# Changing an antibody interface with Cas2

The target was the CRISPR-associated endonuclease Cas2 from Gammaproteobacteria.

Target sequence: MDKPLWLISYDVSHPKRLRRIYQYCSQNGWPLQKSVFVFALNKAEKAQACQELIDLLDSDEDKLLCIPFNPTAGSFHLMPPTDLVIAHDDPRLARFVQ

Starting antibody Fv, numbered sequentially along each chain: VH: EVQLQESGPSLVKPSQTLSLTCSVTGDSITRGIWSWIRKFPGNKLEYMGYITYEGDTAYHPSLKSRISITRDTSKNQHYLQLSSVTTEDTATYYCANLPLAYWGEGTLVTVSA VL: DIVLTQSPATLSVTPGDSVSLSCRASQSVSILLHWYQQKSHESPRLLIKYADERVSGIPSRFSGSGSGTDFTLSINSVETEDFGMYFCQQNRISSRTFGGGTKLEIK

Backbone model:
């Protein structure tokens, strides 16, 4: 039912590529913080998203991280003004499920 | 470079299953995402679905009950099956990679009684 | 589903004219819009990806612009080899759709 969550983070030096990857991630994911997004993607969609992100980047200059996002009781993130652990069933993430 | 070629029957009767093969040369299908697209009379294009390098599939919602995309990595081929066809499935069928940079030549499939 | 509306349906021009082809999306697709050319008896060819990025090998007379819902493909000084169909395509993760096409034909 629910799609797995993925943490996607990028480090992009060129201004045009940075704007484009931000536009892509903002359209398709939920921002956690600068250059860090959460996506809700099944296996096929994750493959598509990674290929499209790589196509937007320069493989020699840019960095991309894609890892499973499984917040549990030991997980931590700080958002102004909250200190909150996000679990996989957190209602604030529900808007990424389609 | 990368080349794709569709093959299969050009005439299919209503209610039968349309089966097409895409043969890929110049790259391994285990390194890309491979798509099927069709073009109806009147120049309307429809993206049908894809199969990933890990074998996972995604399909257009209107087709999901009738479509199957599979592959044989040893033959470097991927396949389209579309069941329960009607005359409305008459189209030119293309295979392509994702992001749709390399396309096959296309094959016209006519569904007629 | 996201509907892409291309206009005009047909554009009749003389070689050397400059033209603009429109693609409008029913909801924002950000920069995730691509342009294809299809000549008679040929397969589609990718021209512009991500709204404005010309694919390697595509002549500089082709350019793309737009973001969100309104997109334009421009052809500066149309050449005889440019006549054919032009399609826009949006590529969100959960949806891929094509516009209805614009036919570019000789006047």
């Amino acid at each position: 039912m629910d799609k797995p969550l993925w943490l996607i983070s990028y480090d992009v030096s060129h201004p045009k590529r940075l704007r484009r990857i931000y536009q892509y991630c903002s359209q398709n994911g939920w921002p956690l913080q600068k250059s860090v997004f959460v996506f809700a993607l099944n296996k096929a969609e994750k493959a598509q998203a990674c290929q499209e992100l790589i196509d937007l980047l320069d493989s020699d200059e840019d960095k991309l991280l894609c890892i499973p996002f499984n917040p549990t009781a030991g997980s931590f993130h700080l958002m102004p003004p909250t200190d909150l652990v996000i679990a996989h069933d957190d209602p604030r993430l529900a808007r990424f499920v389609q | 470079e990368v080349q794709l070629q569709e093959s299969g029957p050009s005439l299919v009767k209503p209610s039968q299953t349309l089966s097409l093969t895409c043969s890929v040369t110049g790259d391994s299908i285990t390194r890309g995402i491979w798509s099927w697209i069709r073009k109806f009379p009147g120049n309307k294009l429809e993206y049908m679905g894809y199969i990933t390098y890990e074998g996972d599939t995604a399909y257009h919602p209107s087709l999901k009950s009738r479509i199957s995309i599979t592959r044989d990595t040893s033959k470097n081929q991927h396949y389209l099956q579309l069941s329960s066809v009607t005359t409305e499935d008459t189209a030119t069928y293309y295979c392509a990679n994702l992001p749709l940079a390399y396309w096959g030549e296309g094959t016209l499939v006519t569904v007629s009684a | 589903d996201i509907v892409l509306t291309q206009s005009p349906a047909t554009l009749s021009v003389t070689p050397g004219d400059s033209v603009s082809l429109s693609c409008r999306a029913s909801q924002s697709v950000s920069i995730l819009l691509h342009w294809y050319q299809q000549k008679s008896h040929e397969s589609p060819r990718l021209l512009i990806k991500y709204a404005d990025e010309r694919v390697s090998g595509i002549p500089s007379r082709f350019s793309g612009s737009g973001s969100g819902t309104d997109f334009t493909l421009s052809i500066n000084s149309v050449e005889t080899e440019d006549f054919g169909m032009y399609f826009c395509q949006q590529n969100r993760i959960s949806s891929r759709t094509f516009g209805g096409g614009t036919k570019l034909e000789i006047k």

All structures were computer models, and all effects on binding were predicted from them rather than measured.

1. Light-chain Ser30Asp + Leu32His + Ile93Pro made predicted binding far weaker than in the starting design. The serine had rested against target Gln27, the leucine against Tyr24, and the isoleucine in a target patch including Phe39, Leu41 and Ala49. The variant could not be placed reliably. Lost hydrophobic contact was a plausible cause, but no single change could be blamed.

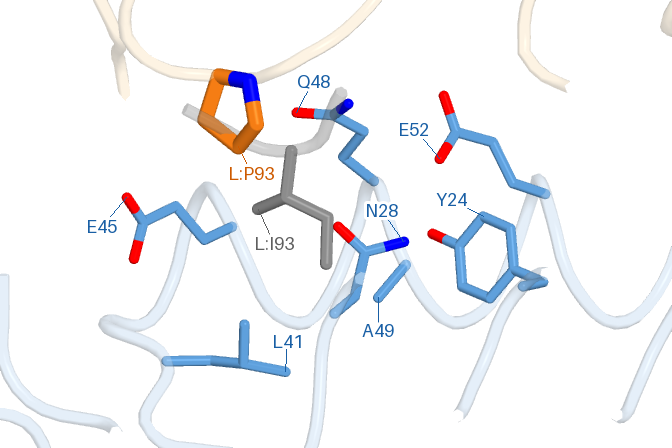
Light-chain Ile93Pro overlaid on the earlier pose near target Asn28, Leu41 and Ala49, with the old side chain gray, the new one orange and target residues blue. Only one of the repeated predictions is pictured each time, with dashes for its possible hydrogen bonds; a bond that most other predictions lack is treated as absent in the text.

2. With light-chain Asp52Gln, predicted affinity was about the same. The neutral amide gave up a salt bridge to target Arg20 but still lay against it, and light-chain Ser28 gained a hydrogen bond to target Gln27. The charge appeared dispensable, and the starting design was retained.

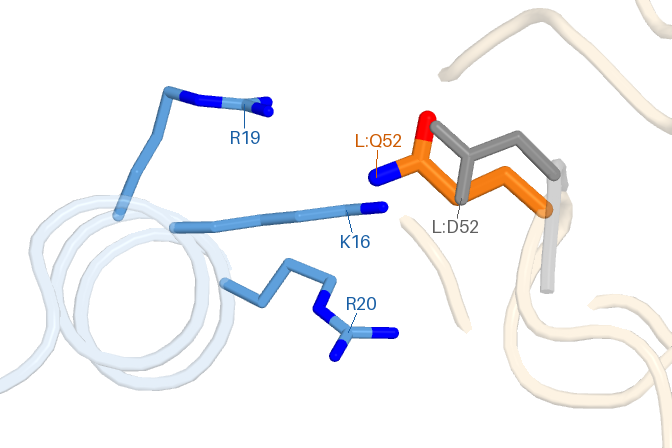
Light-chain Asp52Gln beside target Lys16, Arg19 and Arg20.

3. Heavy-chain Thr52Leu + Asp56Leu + light-chain Arg92Met was expected to be a much weaker binder. Originally, the threonine had contacted target Ala44 and Ala47, the aspartate had paired with target Lys43, and the arginine had been peripheral. No dependable binding arrangement emerged, so the contacts could not identify the cause.

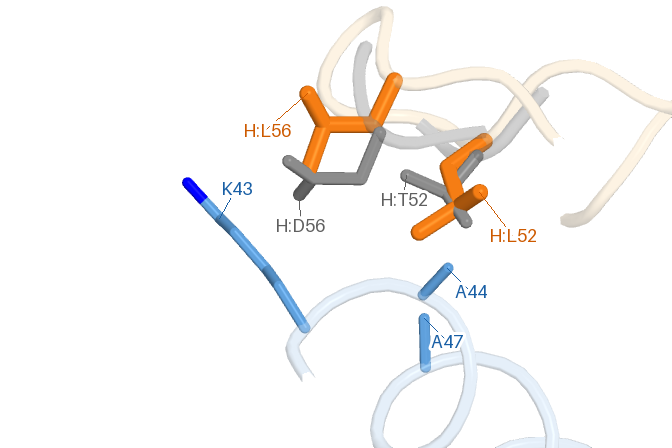
Heavy-chain Thr52Leu + Asp56Leu with target Lys43, Ala44 and Ala47.

4. With heavy-chain Leu98Phe + light-chain Asn91Thr + Ser94Gly, predicted affinity rose. The phenylalanine lost leucine's backbone hydrogen bond to target Gln51 but extended its packing from Gln48 to Glu52. The threonine preserved a hydrogen bond to target Glu52 and added one from its backbone to Gln48, while the glycine stayed marginal. A better fit here may have outweighed losses elsewhere, including the salt bridge to target Lys43. All three changes were carried forward in the best design so far.

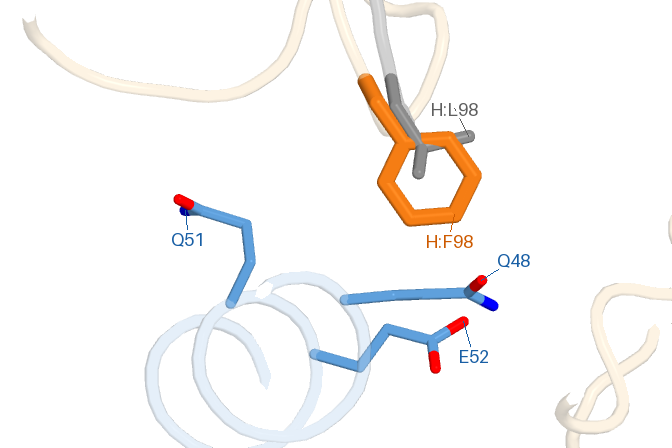
Heavy-chain Leu98Phe with target Gln48, Gln51 and Glu52.

5. Heavy-chain Ala58Leu + light-chain Glu53Ile + Thr91Ser left predicted binding essentially unchanged and was not kept. The leucine reached target Ala44 and the isoleucine target Arg20, but the serine lacked threonine's hydrogen bonds to target Gln48 and Glu52. The gains and losses may have cancelled.

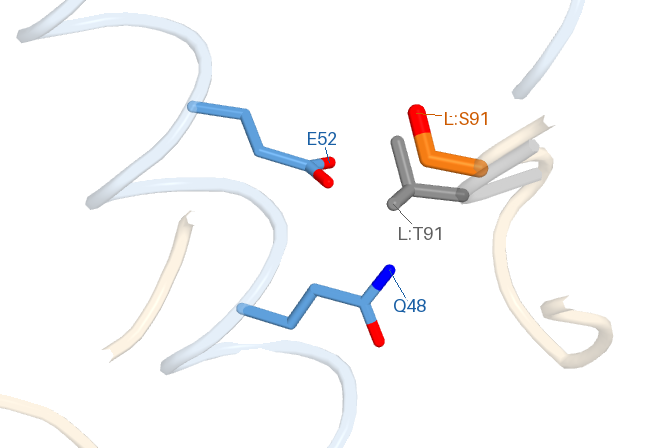
Light-chain Thr91Ser beside target Gln48 and Glu52.

6. Heavy-chain Phe98Arg lowered predicted affinity. The ring had lain against target Gln48 and Glu52, whereas arginine found no lasting partner. Although light-chain Arg96 gained a salt bridge to target Glu52, light-chain Asp52 lost its bridge to target Arg20. A flexible, charged side chain seemed a poor substitute for a flat packing surface.

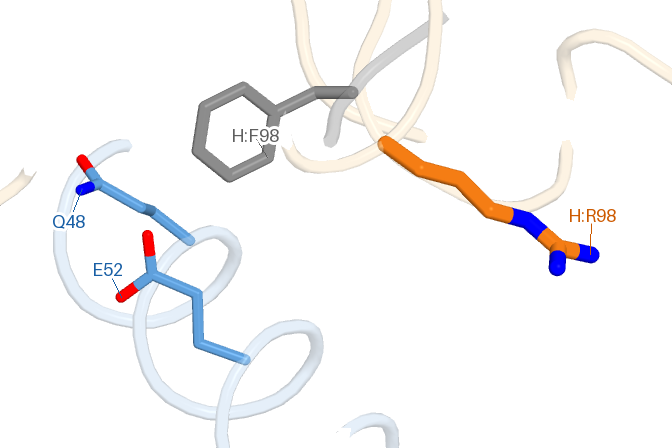
Heavy-chain Phe98Arg with target Gln48 and Glu52.

7. For heavy-chain Tyr50Asn + Pro99Val + light-chain Arg92Trp, predicted binding was far weaker. The short asparagine lost tyrosine's packing and hydrogen bonds at target Ala44 and Gln48, and light-chain Thr91 lost its hydrogen bonds too. The valine remained peripheral. The tryptophan gained contact with target Gln27 and a hydrogen bond to Asn28, apparently too little to compensate.

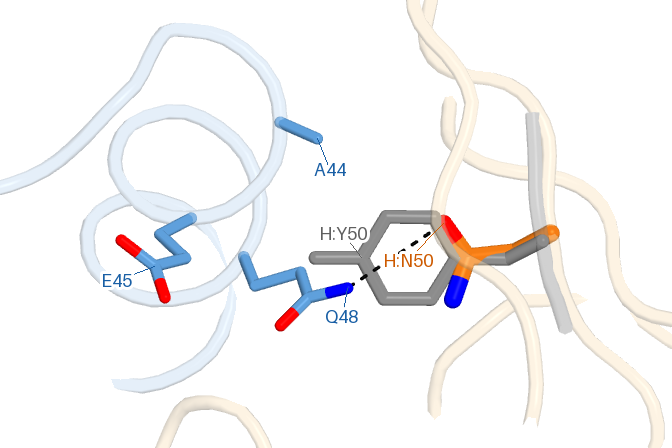
Heavy-chain Tyr50Asn near target Ala44, Glu45 and Gln48.

8. After light-chain Ile93Thr, predicted affinity fell. Isoleucine had nestled among target Asn28, Glu45, Gln48 and Ala49, with a backbone hydrogen bond to Asn28, and threonine sustained none of this. Both side chains branch near the backbone, which suggested that isoleucine's extra size and nonpolar surface mattered.

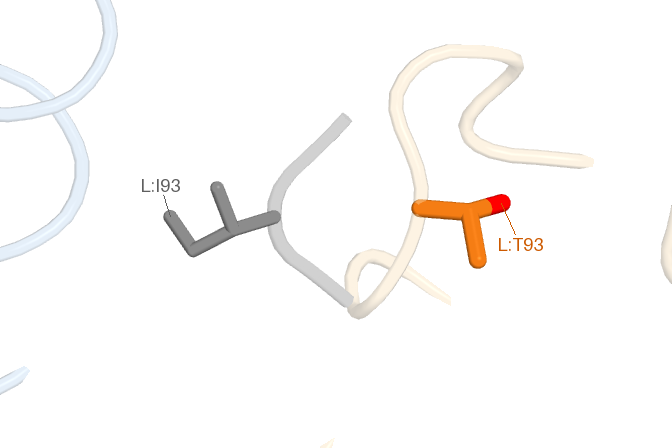
Light-chain Ile93Thr, with the old binder overlaid on the new pose and no target residue near enough to draw.

9. Light-chain Ile31Leu + Tyr50Gln + Gly94Ala gave much lower predicted affinity. The leucine preserved contact with target Arg20 and Gln23. The glutamine lost tyrosine's packing and hydrogen bond at target Asp55, bonding instead to the target backbone at Glu52. The alanine made no persistent contact, and neighbouring light-chain Ile93 lost much of its packing. Either the missing ring or a disturbed loop could have contributed.

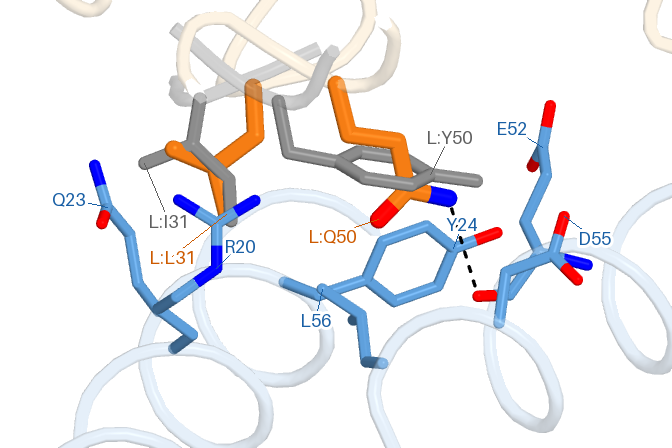
Light-chain Tyr50Gln + Ile31Leu with target Arg20, Gln23, Glu52 and Asp55.

10. The light-chain Arg96Ile variant was expected to be a stronger binder and became the best design so far. Arginine's hydrogen bond to target Gln48 disappeared, and isoleucine only grazed that residue, while light-chain Tyr50 gained packing against target Glu52. These contacts did not fully explain the gain. Removing a bulky charge, costly to shield from water, may have helped.

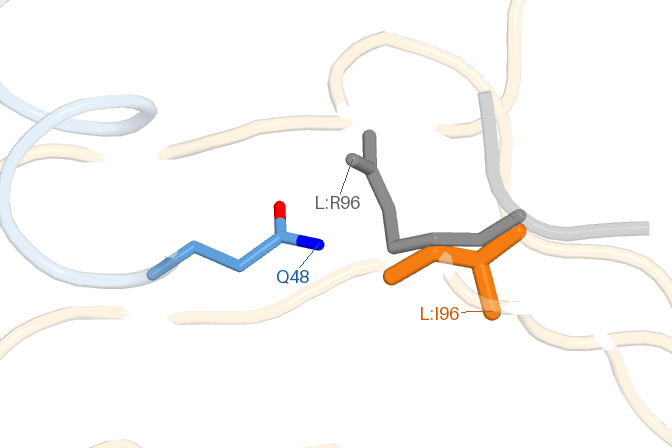
Light-chain Arg96Ile beside target Gln48.

11. Heavy-chain Phe98Tyr + light-chain Glu53Ile + Thr91Ser produced no clear shift in predicted affinity and was set aside. Tyrosine kept the ring's packing and added hydrogen bonds to target Gln48 and Glu52, and serine this time preserved threonine's bonds. Isoleucine exchanged a salt bridge to target Arg20 for packing. The new hydrogen bonds may merely have replaced bonds to water or offset losses elsewhere.

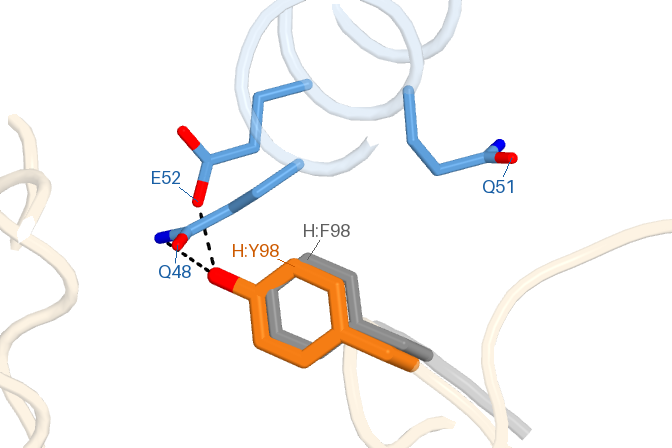
Heavy-chain Phe98Tyr with target Gln48, Gln51 and Glu52.

12. With light-chain Asp52Met, predicted binding stayed about level, and the change was not adopted. In the best design so far, the aspartate formed salt bridges with target Lys16 and Arg20, and methionine engaged neither consistently. Those bridges apparently contributed little, as is common where water competes for charged groups.

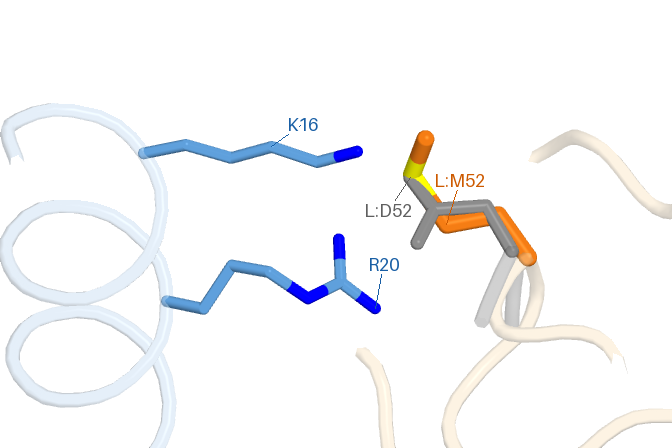
Light-chain Asp52Met near target Lys16 and Arg20.

13. Heavy-chain Ile33Trp caused predicted affinity to fall sharply. Isoleucine had contacted target Ala47, and tryptophan reached Gln48 and Gln51 as well. However, heavy-chain Tyr50 lost its hold on target Gln48, and heavy-chain Thr52 lost contact with target Ala44. The large ring probably displaced more valuable interactions than it supplied.

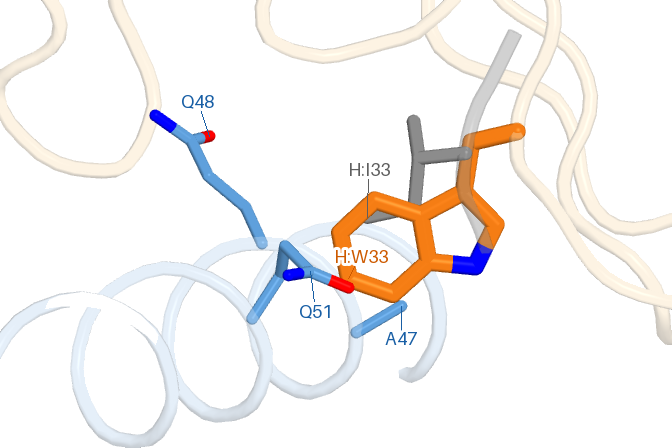
Heavy-chain Ile33Trp with target Ala47, Gln48 and Gln51.

14. Heavy-chain Asp56Trp was expected to bind about as well as the best design so far and was not retained. Both side chains rested against target Lys43 and Ala44 despite their different size and charge, suggesting a tolerant position.

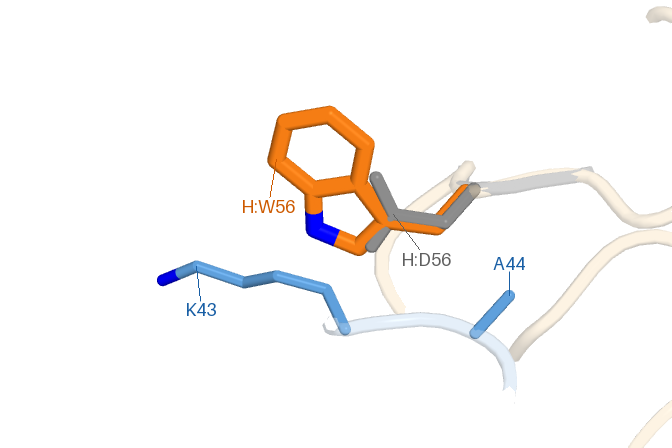
Heavy-chain Asp56Trp beside target Lys43 and Ala44.

15. For heavy-chain Ile33Tyr + light-chain Leu32Asp + Glu53Arg, predicted affinity was far lower. The replaced residues had contacted target Ala47, Tyr24 and Arg20, respectively, and the variant's position was too uncertain to assign new contacts. Crowding by tyrosine, loss of leucine's nonpolar surface and repulsion between arginines were all possible causes.

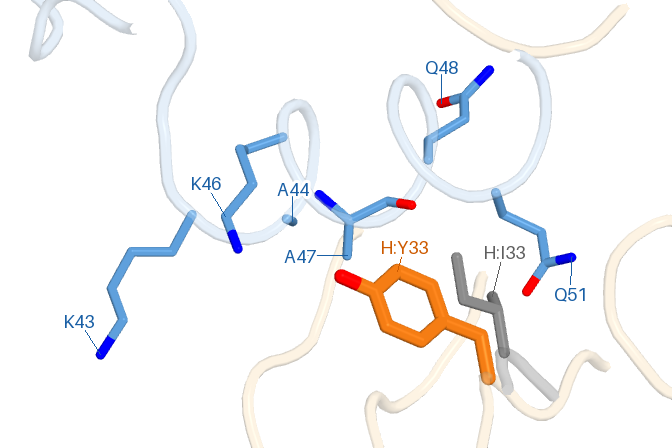
Heavy-chain Ile33Tyr overlaid on the earlier pose near target Ala44, Ala47, Gln48 and Gln51.

16. Light-chain Leu32Tyr made predicted binding weaker. Tyrosine maintained contact with target Tyr24 and added a hydrogen bond to its backbone, but light-chain Ile31 lost contact with target Leu56. The more compact leucine may have let the loop sit better.

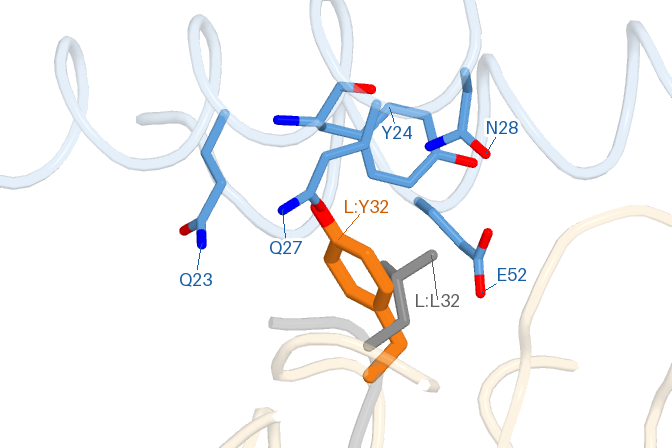
Light-chain Leu32Tyr with target Gln23, Tyr24 and Gln27.

17. After heavy-chain Pro99Met, predicted affinity hardly moved, so proline stayed. Proline had only brushed target Asp55, whereas methionine lay against both Gln51 and Asp55. Meanwhile, light-chain Ile31 and Tyr50 lost packing with target Leu56 and Glu52, respectively, which may have cancelled the benefit.

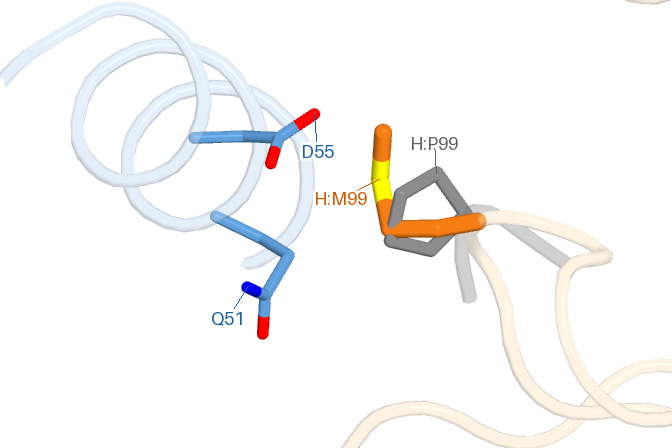
Heavy-chain Pro99Met beside target Gln51 and Asp55.

18. Light-chain Val29Ile + Asp52Gly + Thr91Gln was expected to be a weaker binder. The isoleucine stayed peripheral, and the glutamine kept threonine's hydrogen bonds while adding packing against target Glu52. Glycine lost the salt bridges to target Lys16 and Arg20, and light-chain Lys49 lost its bridge to target Asp55. Since variant 12 had tolerated losing the aspartate's bridges, a loosened loop or crowding by glutamine seemed likelier explanations.

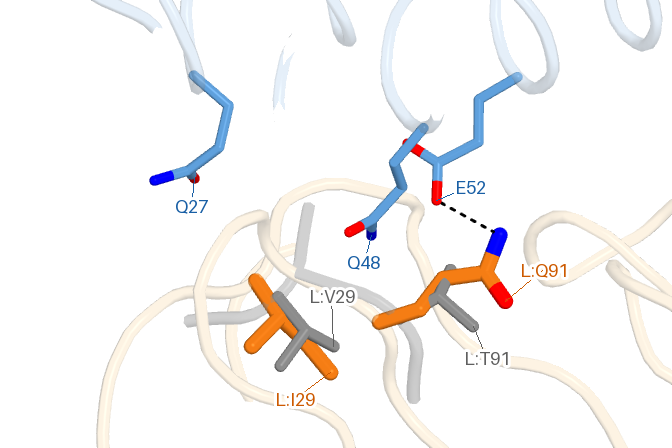
Light-chain Thr91Gln + Val29Ile with target Gln27, Gln48 and Glu52.

The best design overall was variant 10, carrying heavy-chain Leu98Phe + light-chain Asn91Thr + Ser94Gly + Arg96Ile. Its predicted binding was far stronger than that of the starting design, although confidence in its modelled interface was only moderate.

Final sequence: VH: EVQLQESGPSLVKPSQTLSLTCSVTGDSITRGIWSWIRKFPGNKLEYMGYITYEGDTAYHPSLKSRISITRDTSKNQHYLQLSSVTTEDTATYYCANFPLAYWGEGTLVTVSA VL: DIVLTQSPATLSVTPGDSVSLSCRASQSVSILLHWYQQKSHESPRLLIKYADERVSGIPSRFSGSGSGTDFTLSINSVETEDFGMYFCQQTRIGSITFGGGTKLEIK

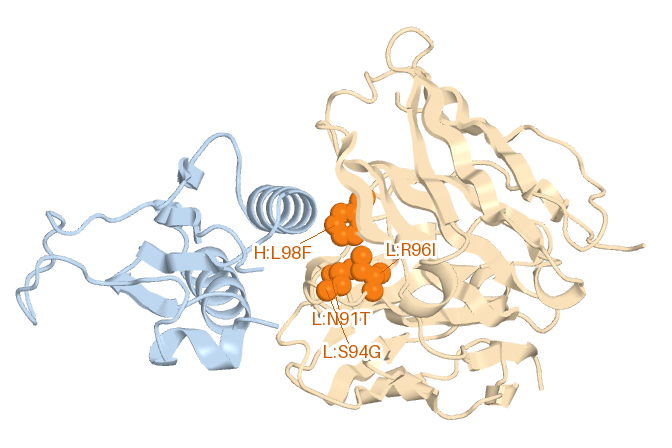
The final complex, with the target pale blue, the binder pale orange and side chains that differ from the start as orange spheres.

Against Cas2, the predictions favored a close fit along the target helix from Ala44 to Leu56, especially around Gln48 and Glu52. Aromatic residues appeared to carry much of this interface: phenylalanine or possibly tyrosine at heavy-chain position 98, and a tyrosine offering both packing and hydrogen bonding at position 50 of each chain. Light-chain Thr91 supplied further hydrogen bonds, although it and the position 50 tyrosines were changed only in combinations. Medium-sized aliphatic side chains were favored at heavy-chain Ile33 and light-chain Leu32, Ile93 and Ile96.

The predictions argued against large rings at heavy-chain position 33 or light-chain position 32, arginine at heavy-chain position 98 or light-chain position 96, and a smaller polar residue at light-chain position 93. Light-chain position 52 and heavy-chain positions 56 and 99 tolerated the single changes tried, without gain. Extra contacts generally did not raise predicted affinity when they came at the expense of the existing fit.